Target, an HPt domain-containing protein from Cellulosimicrobium: MTADAGGDVGDELDEALTVLRRRARARNAARVDEISRLLGIGPGGAGSASPEAVLAAAALCHAIAGSAGTFGDDETTEEARALERTLRSDDLPSVAPSLRRLRELTGEPGNDASPES

Starting antibody Fv: VH: DVQLQESGPSLVKPSQTLSLTCSVTGDSITSRHWSWIRKFPGNRLEYMGYVYYGEPLVYNPSLKSRISITRDTSKNQYYLDLNSVTTEDTATYYCANTALRYWGQGTLVTVSA VL: DIVLTQSPATLSVTPGNSVSLSCRASQSVYNSLHWYQQKSHESPRLLIKAASTLESGIPSRFSGSGSGTDFTLSINSVETEDFGMYFCQQRNFYQVTFGGGTKLEIK

Co-folded model of the target and the binder:
Amino acid sequence: MTADAGGDVGDELDEALTVLRRRARARNAARVDEISRLLGIGPGGAGSASPEAVLAAAALCHAIAGSAGTFGDDETTEEARALERTLRSDDLPSVAPSLRRLRELTGEPGNDASPES
Amino acid sequence: DVQLQESGPSLVKPSQTLSLTCSVTGDSITSRHWSWIRKFPGNRLEYMGYVYYGEPLVYNPSLKSRISITRDTSKNQYYLDLNSVTTEDTATYYCANTALRYWGQGTLVTVSA
Amino acid sequence: DIVLTQSPATLSVTPGNSVSLSCRASQSVYNSLHWYQQKSHESPRLLIKAASTLESGIPSRFSGSGSGTDFTLSINSVETEDFGMYFCQQRNFYQVTFGGGTKLEIK
Repeated sequence: MTADAGGDVGDELDEALTVLRRRARARNAARVDEISRLLGIGPGGAGSASPEAVLAAAALCHAIAGSAGTFGDDETTEEARALERTLRSDDLPSVAPSLRRLRELTGEPGNDASPES
Repeated sequence: DVQLQESGPSLVKPSQTLSLTCSVTGDSITSRHWSWIRKFPGNRLEYMGYVYYGEPLVYNPSLKSRISITRDTSKNQYYLDLNSVTTEDTATYYCANTALRYWGQGTLVTVSA
Repeated sequence: DIVLTQSPATLSVTPGNSVSLSCRASQSVYNSLHWYQQKSHESPRLLIKAASTLESGIPSRFSGSGSGTDFTLSINSVETEDFGMYFCQQRNFYQVTFGGGTKLEIK
């Protein structure tokens, strides 16, 4: 490997990893949108869900944690795991604030994703 | 065997801050989420809110600007501060876990000049 | 906001008879509806969770049914220790609310 080739390859790898991280973050943001839809959280949402929808949302949390973990995004990983545990328990009032935090972690920096309150 | 006990003043003057303590025994305060509920004269119950990672989360919008819920893990206690009280805040105050399975015995707080 | 409407406000019953208490939600809460008993000078006691699951230590004469918006607490063969206030309570992802209560009293 030449120094020029090594430098060029290193820059291209860094750019590719940046693109992959952006795609993973965007996919996880879409998963957060689907969790919100399943749980009826958001504008015009009822804030209630069937047991089946809750289980589906928990599975999406699991997928978020796995994807974020692959790219070393520890904060998103831990928040997604915490939300999954909350959804599998009877601690439903904690779901909306946890989901708000997860949306912030998967969204664009500086965007205000204020919860409906 | 989880037990909760409310403590604090039984009489508070209007415009002052109502401050209550919940002491928890039989479990670490860090192992659950903890909340405050009150019962008005006439038996109406109101969920006030709970603490989550140091941020108070309030489910009643009328309380949002006045309420603070905090904790002290070294004392195994959590707290309610309700600012700018009026006679309409007269109630029996309960501490409870967020799932509302474990409740304190309740403490009556009267707001009166 | 989810409003829980309990009826009747007061229910007079002779011990040994069976009763049903109603709770109606203003919008669907699925099965996230819970029942509490509160006797004078006591804190609320959980009876039924998730519409129909009997809490450990609660007598089997208590049962819950319903889903969505219409819920019933049934007490089969009321005993003297059952008199007091009964509240329904819902939890969703935005709020916790209580019904106005039903007073169960001796006839």

The site combines a loop running from Ile41 to Ser50 with a mostly helical stretch from Asp90 to Arg101. Antibody residues are marked HC (heavy chain) or LC (light chain), and unmarked residues belong to the target. Numbering is sequential along each chain. All structures and outcomes here come from a prediction model, so real binding may differ.

Each mutant is built on and compared with the baseline, the best design so far.

What does LC Tyr30→Asn/Tyr94→Met do? LC Tyr30 lies against Ser48, Ala49 and Ser50. LC Tyr94 touches Ile41, Ala46 and Gly47 and hydrogen bonds to the Gly42 backbone.

Prediction: The pair is very harmful, and the model cannot place the antibody reliably. Removing both rings may leave the target loop unsupported, though neither mutation can be blamed alone.

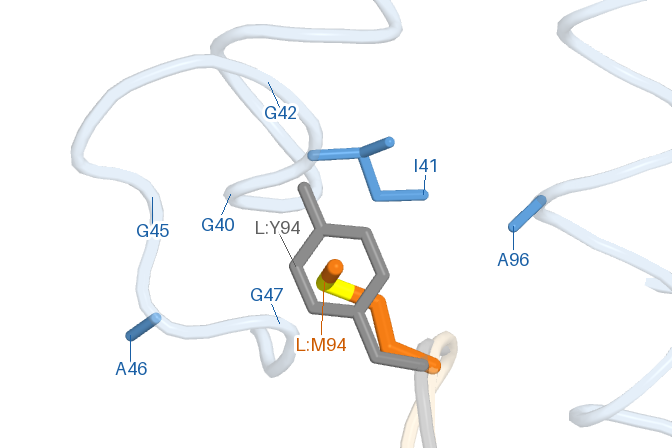
LC Tyr94→Met near Ile41, Gly42 and Gly47, with the old side chain gray, the new one orange and target residues blue. Each close-up shows one of several predicted models, with close polar atoms joined by dashes; some don't hold up in repeat predictions, and the text doesn't count them.

How does HC Arg101→Ser/LC Ser32→Arg fare? HC Arg101 has no lasting target contact, and LC Ser32 only grazes Leu92.

Prediction: This mutant is helpful and becomes the baseline. LC Arg32 hydrogen bonds to the Ala49 backbone, rests against Leu92 and forms a salt bridge with Asp90, while HC Ser101 stays off the target. Linking both parts of the site plausibly explains the gain, although the mutations arrive together.

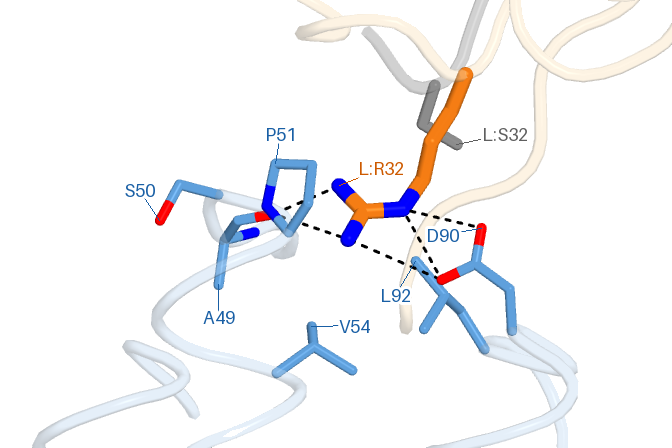
LC Ser32→Arg near Ala49, Asp90 and Leu92.

What about HC Tyr50→Phe? This CDR-H2 tyrosine sits against Pro93 and hydrogen bonds to its backbone.

Prediction: Dropping the hydroxyl is helpful, and the mutation is kept. HC Phe50 contacts Pro93 and Ser94, while HC Tyr52 gains Arg101 and LC Tyr94 gains Ala96. Aromatic rings pack well against proline, and a better fit along the helix may outweigh the lost bond.

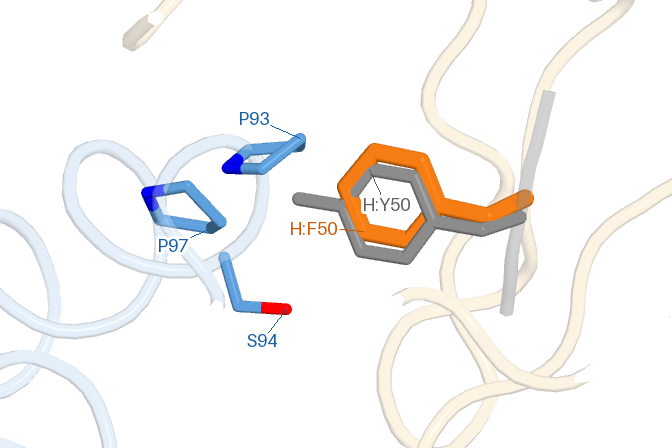
HC Tyr50→Phe beside Pro93 and Ser94.

Does HC Pro56→Ser change anything? This CDR-H2 proline makes no steady contact with the target.

Prediction: The swap is harmless but brings no gain, so the baseline stands. The serine also stays clear of the target, which probably explains the tolerance.

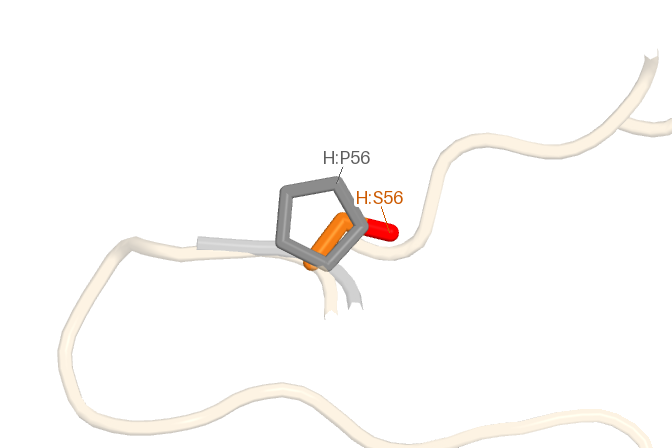
HC Pro56→Ser, with no target residue close enough to draw.

What follows from LC Arg32→Trp/Asn92→Tyr? LC Arg32 links Ala49, Asp90 and Leu92, and LC Asn92 touches Gly47.

Prediction: Together they are severely harmful, leaving no trustworthy model of the complex. Two bulky rings may crowd the loop, but their effects cannot be separated.

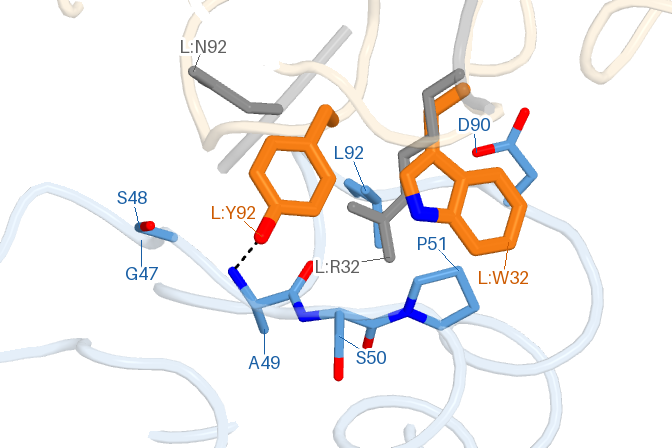
LC Arg32→Trp/Asn92→Tyr near Gly47, Ala49, Asp90 and Leu92.

How about LC Tyr30→Asn/Phe93→Asn? LC Tyr30 now covers Ala49, Ser50 and Pro51. LC Phe93, in CDR-L3, nestles among Leu39, Ile41, Gly47, Ser48, Ala49, Leu92 and Val95, and its backbone hydrogen bonds to that of Gly47.

Prediction: The mutant is harmful. LC Asn30 retains only Pro51, and LC Asn93 just brushes Gly47 and Ser48. LC Tyr94 picks up Leu39 and Ile41, but small polar side chains seem poor substitutes for the two rings.

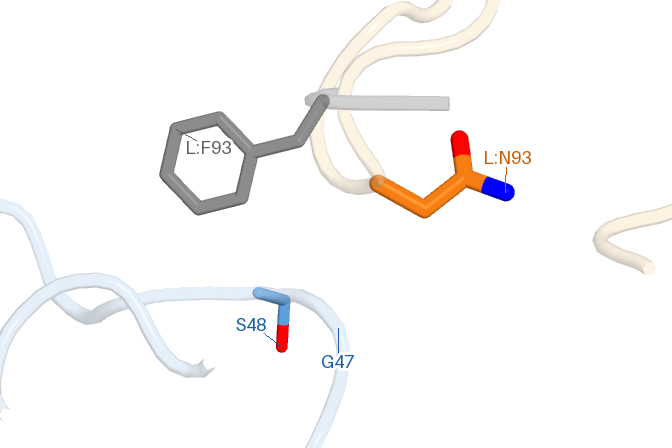
LC Phe93→Asn near Gly47 and Ser48, with the old binder laid onto the new pose.

What happens with HC Tyr59→Leu/LC Arg32→Leu? HC Tyr59 hydrogen bonds to the Pro93 backbone, while LC Arg32 bonds to Ala49 and Asp90.

Prediction: This combination is harmful too. Leucine side chains cannot hydrogen bond, and both make only glancing contact. LC Lys49 forms a salt bridge with Asp90, apparently without making up for the losses.

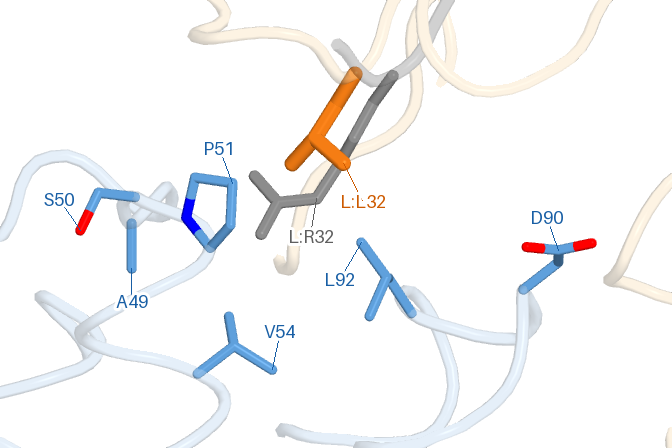
LC Arg32→Leu near Ala49, Asp90 and Leu92.

What is the effect of LC Phe93→Leu/Val96→Ala? LC Phe93 occupies the hydrophobic pocket lined by Leu39, Ile41, Leu92 and Val95, and LC Val96 skims Pro93.

Prediction: The effect is harmful. LC Leu93 keeps those hydrophobic partners and the Gly47 backbone bond but loses Ser48 and Ala49, and LC Ala96 has no steady contact. Either reduction in size could loosen the fit.

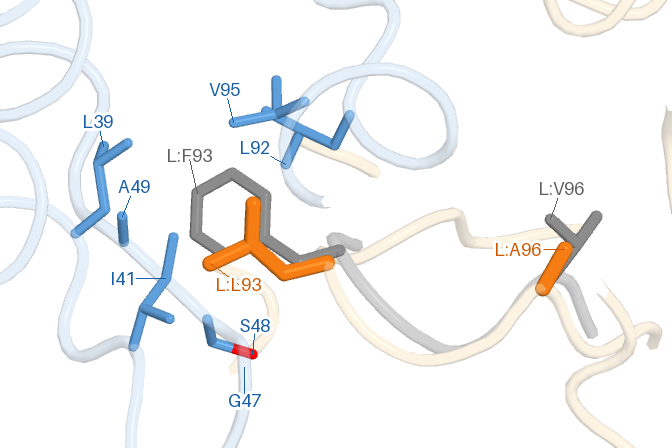
LC Phe93→Leu/Val96→Ala, with Leu39, Ile41, Leu92 and Val95 nearby.

What does HC Tyr52→Lys do? The tyrosine stretches along Ser94, Pro97, Ser98 and Arg101, hydrogen bonding to Glu79 and the Ser98 backbone.

Prediction: Lysine is harmful here. It contacts only Ser94, with a hydrogen bond to the backbone, and neighboring HC Tyr53 loses Arg101. A thin, flexible chain probably cannot cover the helix as a ring does.

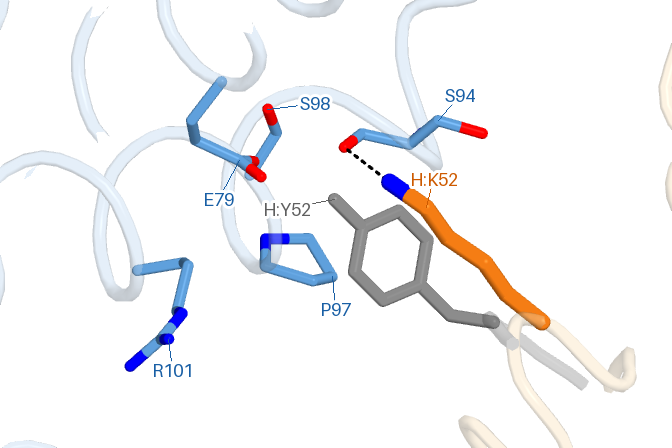
HC Tyr52→Lys near Glu79, Ser94, Pro97, Ser98 and Arg101.

And LC Tyr30→Arg? This CDR-L1 ring lies across Ala49, Ser50 and Pro51.

Prediction: This single mutation is strongly harmful. Arginine holds on to Ala49 alone, and the salt bridge from HC Glu55 to Arg100 disappears. As the asparagine mutants also suggest, this patch seems to favor a broad ring over a polar chain.

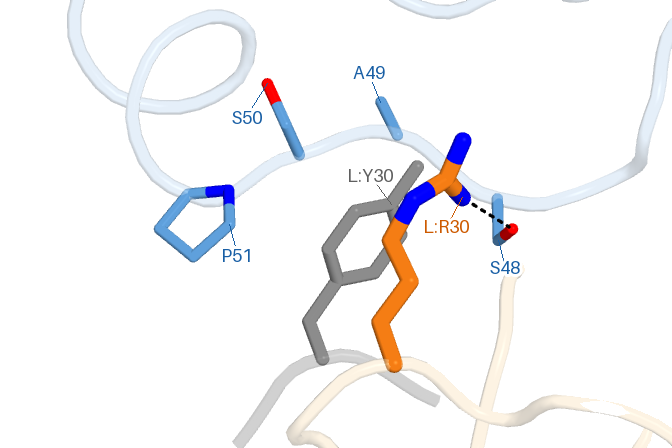
LC Tyr30→Arg beside Ala49, Ser50 and Pro51.

How does LC Phe93→His compare? The phenylalanine touches both the loop and the hydrophobic side chains of Leu39, Leu92 and Val95.

Prediction: Histidine is very harmful. It keeps only Ile41 and Gly47, and the backbone bond is gone. Its smaller, polar ring likely suits this greasy pocket poorly, so being aromatic is not enough.

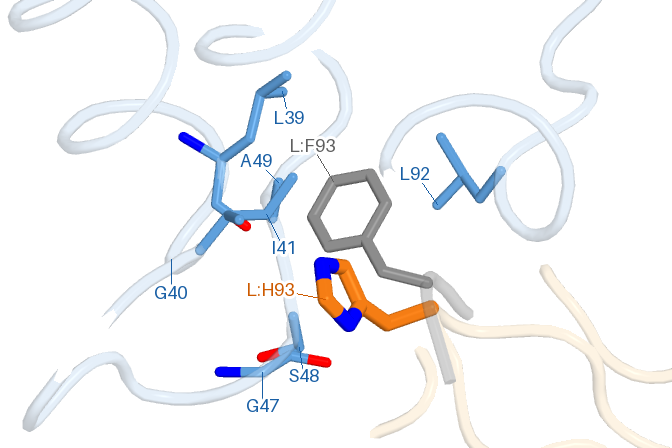
LC Phe93→His near Leu39, Ile41, Gly47 and Leu92.

What comes of LC Tyr94→Gly? In the baseline, this tyrosine touches Gly47 and Ala96.

Prediction: Removing the side chain is harmful. Glycine makes no lasting contact, and LC Phe93 loses its backbone bond to Gly47. Added flexibility in CDR-L3 may be unsettling the residue next door.

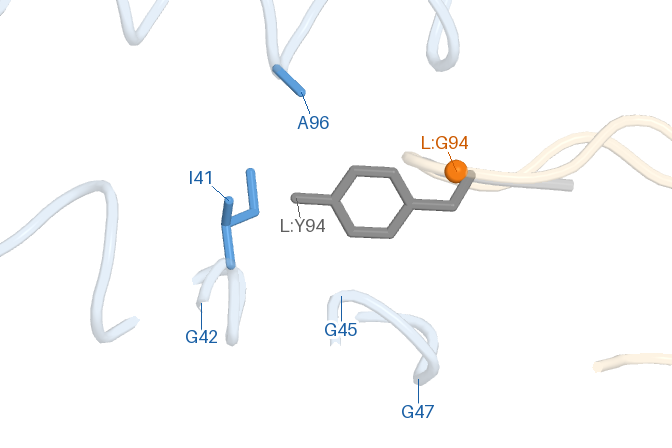
LC Tyr94→Gly near Gly47 and Ala96.

What about LC Arg32→Ala? The arginine bonds to the Ala49 backbone, pairs with Asp90 and leans on Leu92.

Prediction: The truncation is harmful. Alanine only grazes Leu92, and new hydrogen bonds from LC Asn92 and LC Tyr94 to the loop do not compensate. This supports the idea that LC Arg32 contributed to the earlier gain.

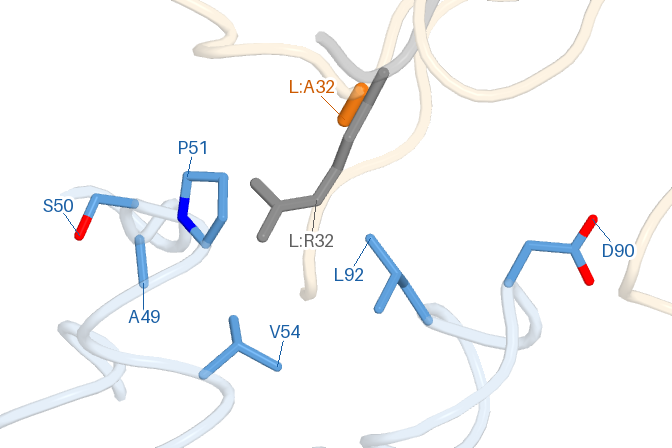
LC Arg32→Ala near Ala49, Asp90 and Leu92.

How does HC Phe50→Trp turn out? The phenylalanine rests against Pro93 and Ser94.

Prediction: Tryptophan is harmless, and the baseline keeps phenylalanine. The larger ring still meets Pro93 but not Ser94, so extra bulk appears to be tolerated without being useful.

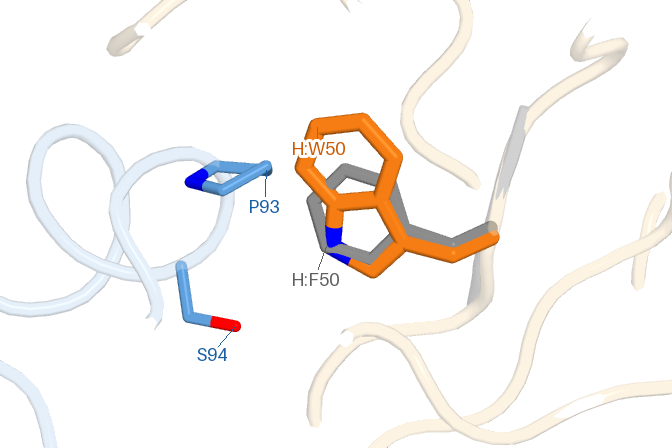
HC Phe50→Trp beside Pro93 and Ser94.

What does HC Thr98→Asn bring? This CDR-H3 threonine hydrogen bonds to Asp91.

Prediction: Asparagine is helpful and joins the baseline. It keeps the Asp91 bond, packs against that residue and adds a hydrogen bond to Ser94. An amide can both donate and accept hydrogen bonds, which probably suits these two partners, even though HC Tyr52 loses its bond to Glu79.

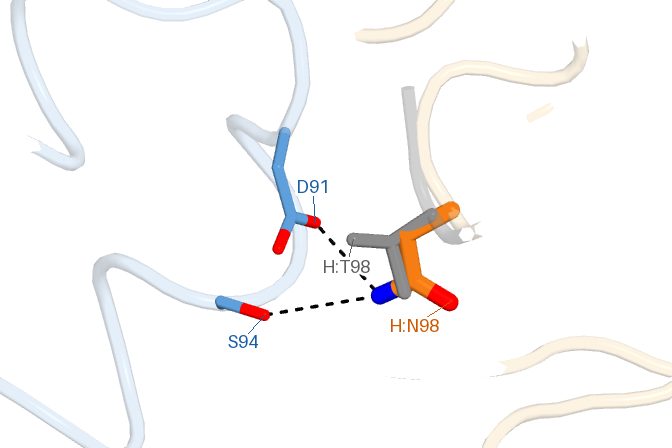
HC Thr98→Asn near Asp91 and Ser94.

Does HC Tyr59→His matter? The tyrosine contacts Pro93 and hydrogen bonds to its backbone.

Prediction: The change is harmless, with no gain to carry forward. Histidine hardly reaches Pro93, and the HC Glu55 salt bridge to Arg100 is lost. The contacts do not explain why this costs so little.

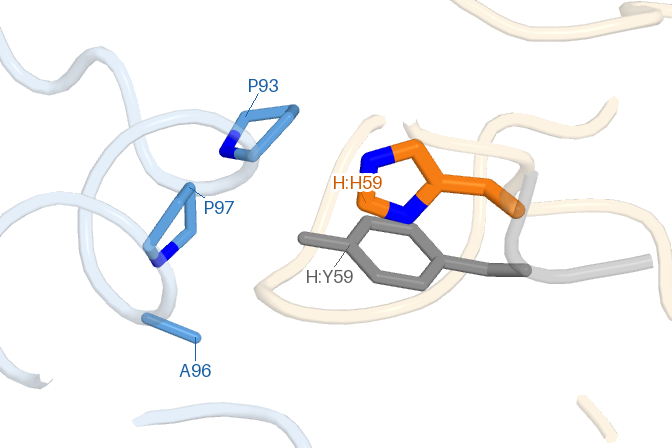
HC Tyr59→His near Pro93, Ala96 and Pro97.

What happens with LC Arg32→Tyr? In the current baseline, the arginine bonds to the Ala49 backbone and touches Leu92, while LC Lys49 supplies the salt bridge to Asp90.

Prediction: Tyrosine is a harmless substitute, though arginine stays. It preserves the Ala49 bond and the Leu92 contact and adds Pro51. Alanine and leucine cannot make that bond, and tryptophan appeared only alongside another bulky mutation, so well-placed hydrogen bonding may matter more than charge.

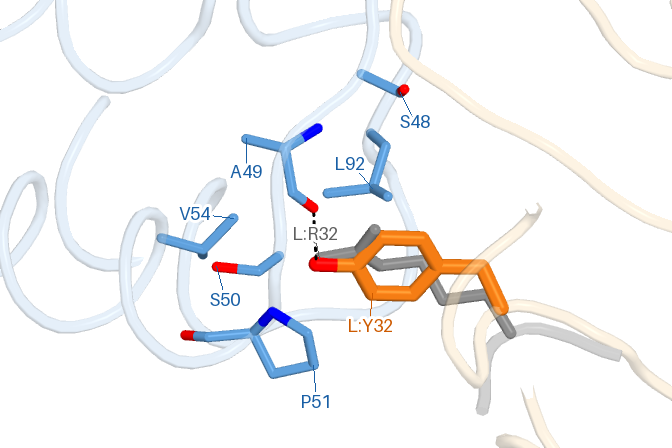
LC Arg32→Tyr near Ala49, Pro51 and Leu92.

How does HC Tyr52→Phe fare? The tyrosine covers Ser94, Pro97, Ser98 and Arg101 and bonds to the Ser98 backbone.

Prediction: Losing the hydroxyl is harmless, and the baseline is unchanged. Phenylalanine covers the same residues without the hydrogen bond. Set beside the lysine result, this points to the ring as the useful part.

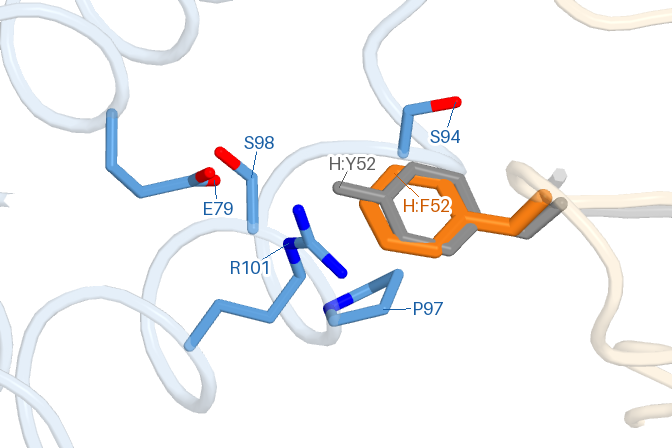
HC Tyr52→Phe beside Ser94, Pro97, Ser98 and Arg101.

The best design carries HC Tyr50→Phe/Thr98→Asn/Arg101→Ser and LC Ser32→Arg. It is predicted to be far better than the start, with a confidently modelled interface.

Final sequence: VH: DVQLQESGPSLVKPSQTLSLTCSVTGDSITSRHWSWIRKFPGNRLEYMGFVYYGEPLVYNPSLKSRISITRDTSKNQYYLDLNSVTTEDTATYYCANNALSYWGQGTLVTVSA VL: DIVLTQSPATLSVTPGNSVSLSCRASQSVYNRLHWYQQKSHESPRLLIKAASTLESGIPSRFSGSGSGTDFTLSINSVETEDFGMYFCQQRNFYQVTFGGGTKLEIK

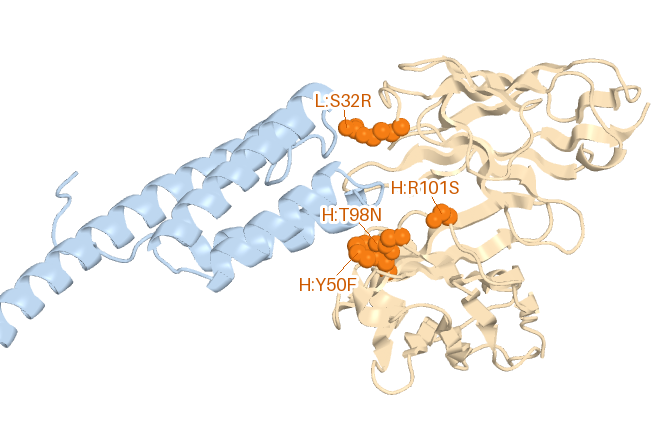
The final complex, with the target pale blue, the binder pale orange and side chains that differ from the start as orange spheres.

On the loop side of this target, the predictions favor a large hydrophobic ring at LC 93, filling the pocket of Leu39, Ile41, Leu92 and Val95, with tyrosines at LC 30 and LC 94. At LC 32 they favor arginine or tyrosine, long enough to touch Leu92 and able to bond to the Ala49 backbone. Along the helix, they favor phenylalanine or tryptophan at HC 50 against Pro93, tyrosine or phenylalanine at HC 52, and asparagine at HC 98 to link Asp91 and Ser94.

The changes to avoid, by the same predictions, are polar residues at LC 93, charged chains in place of the rings at LC 30 or HC 52, and truncation of LC 32 or LC 94. Well-fitted rings appear to carry much of this interface, while the hydroxyls at HC 50 and HC 52 look dispensable.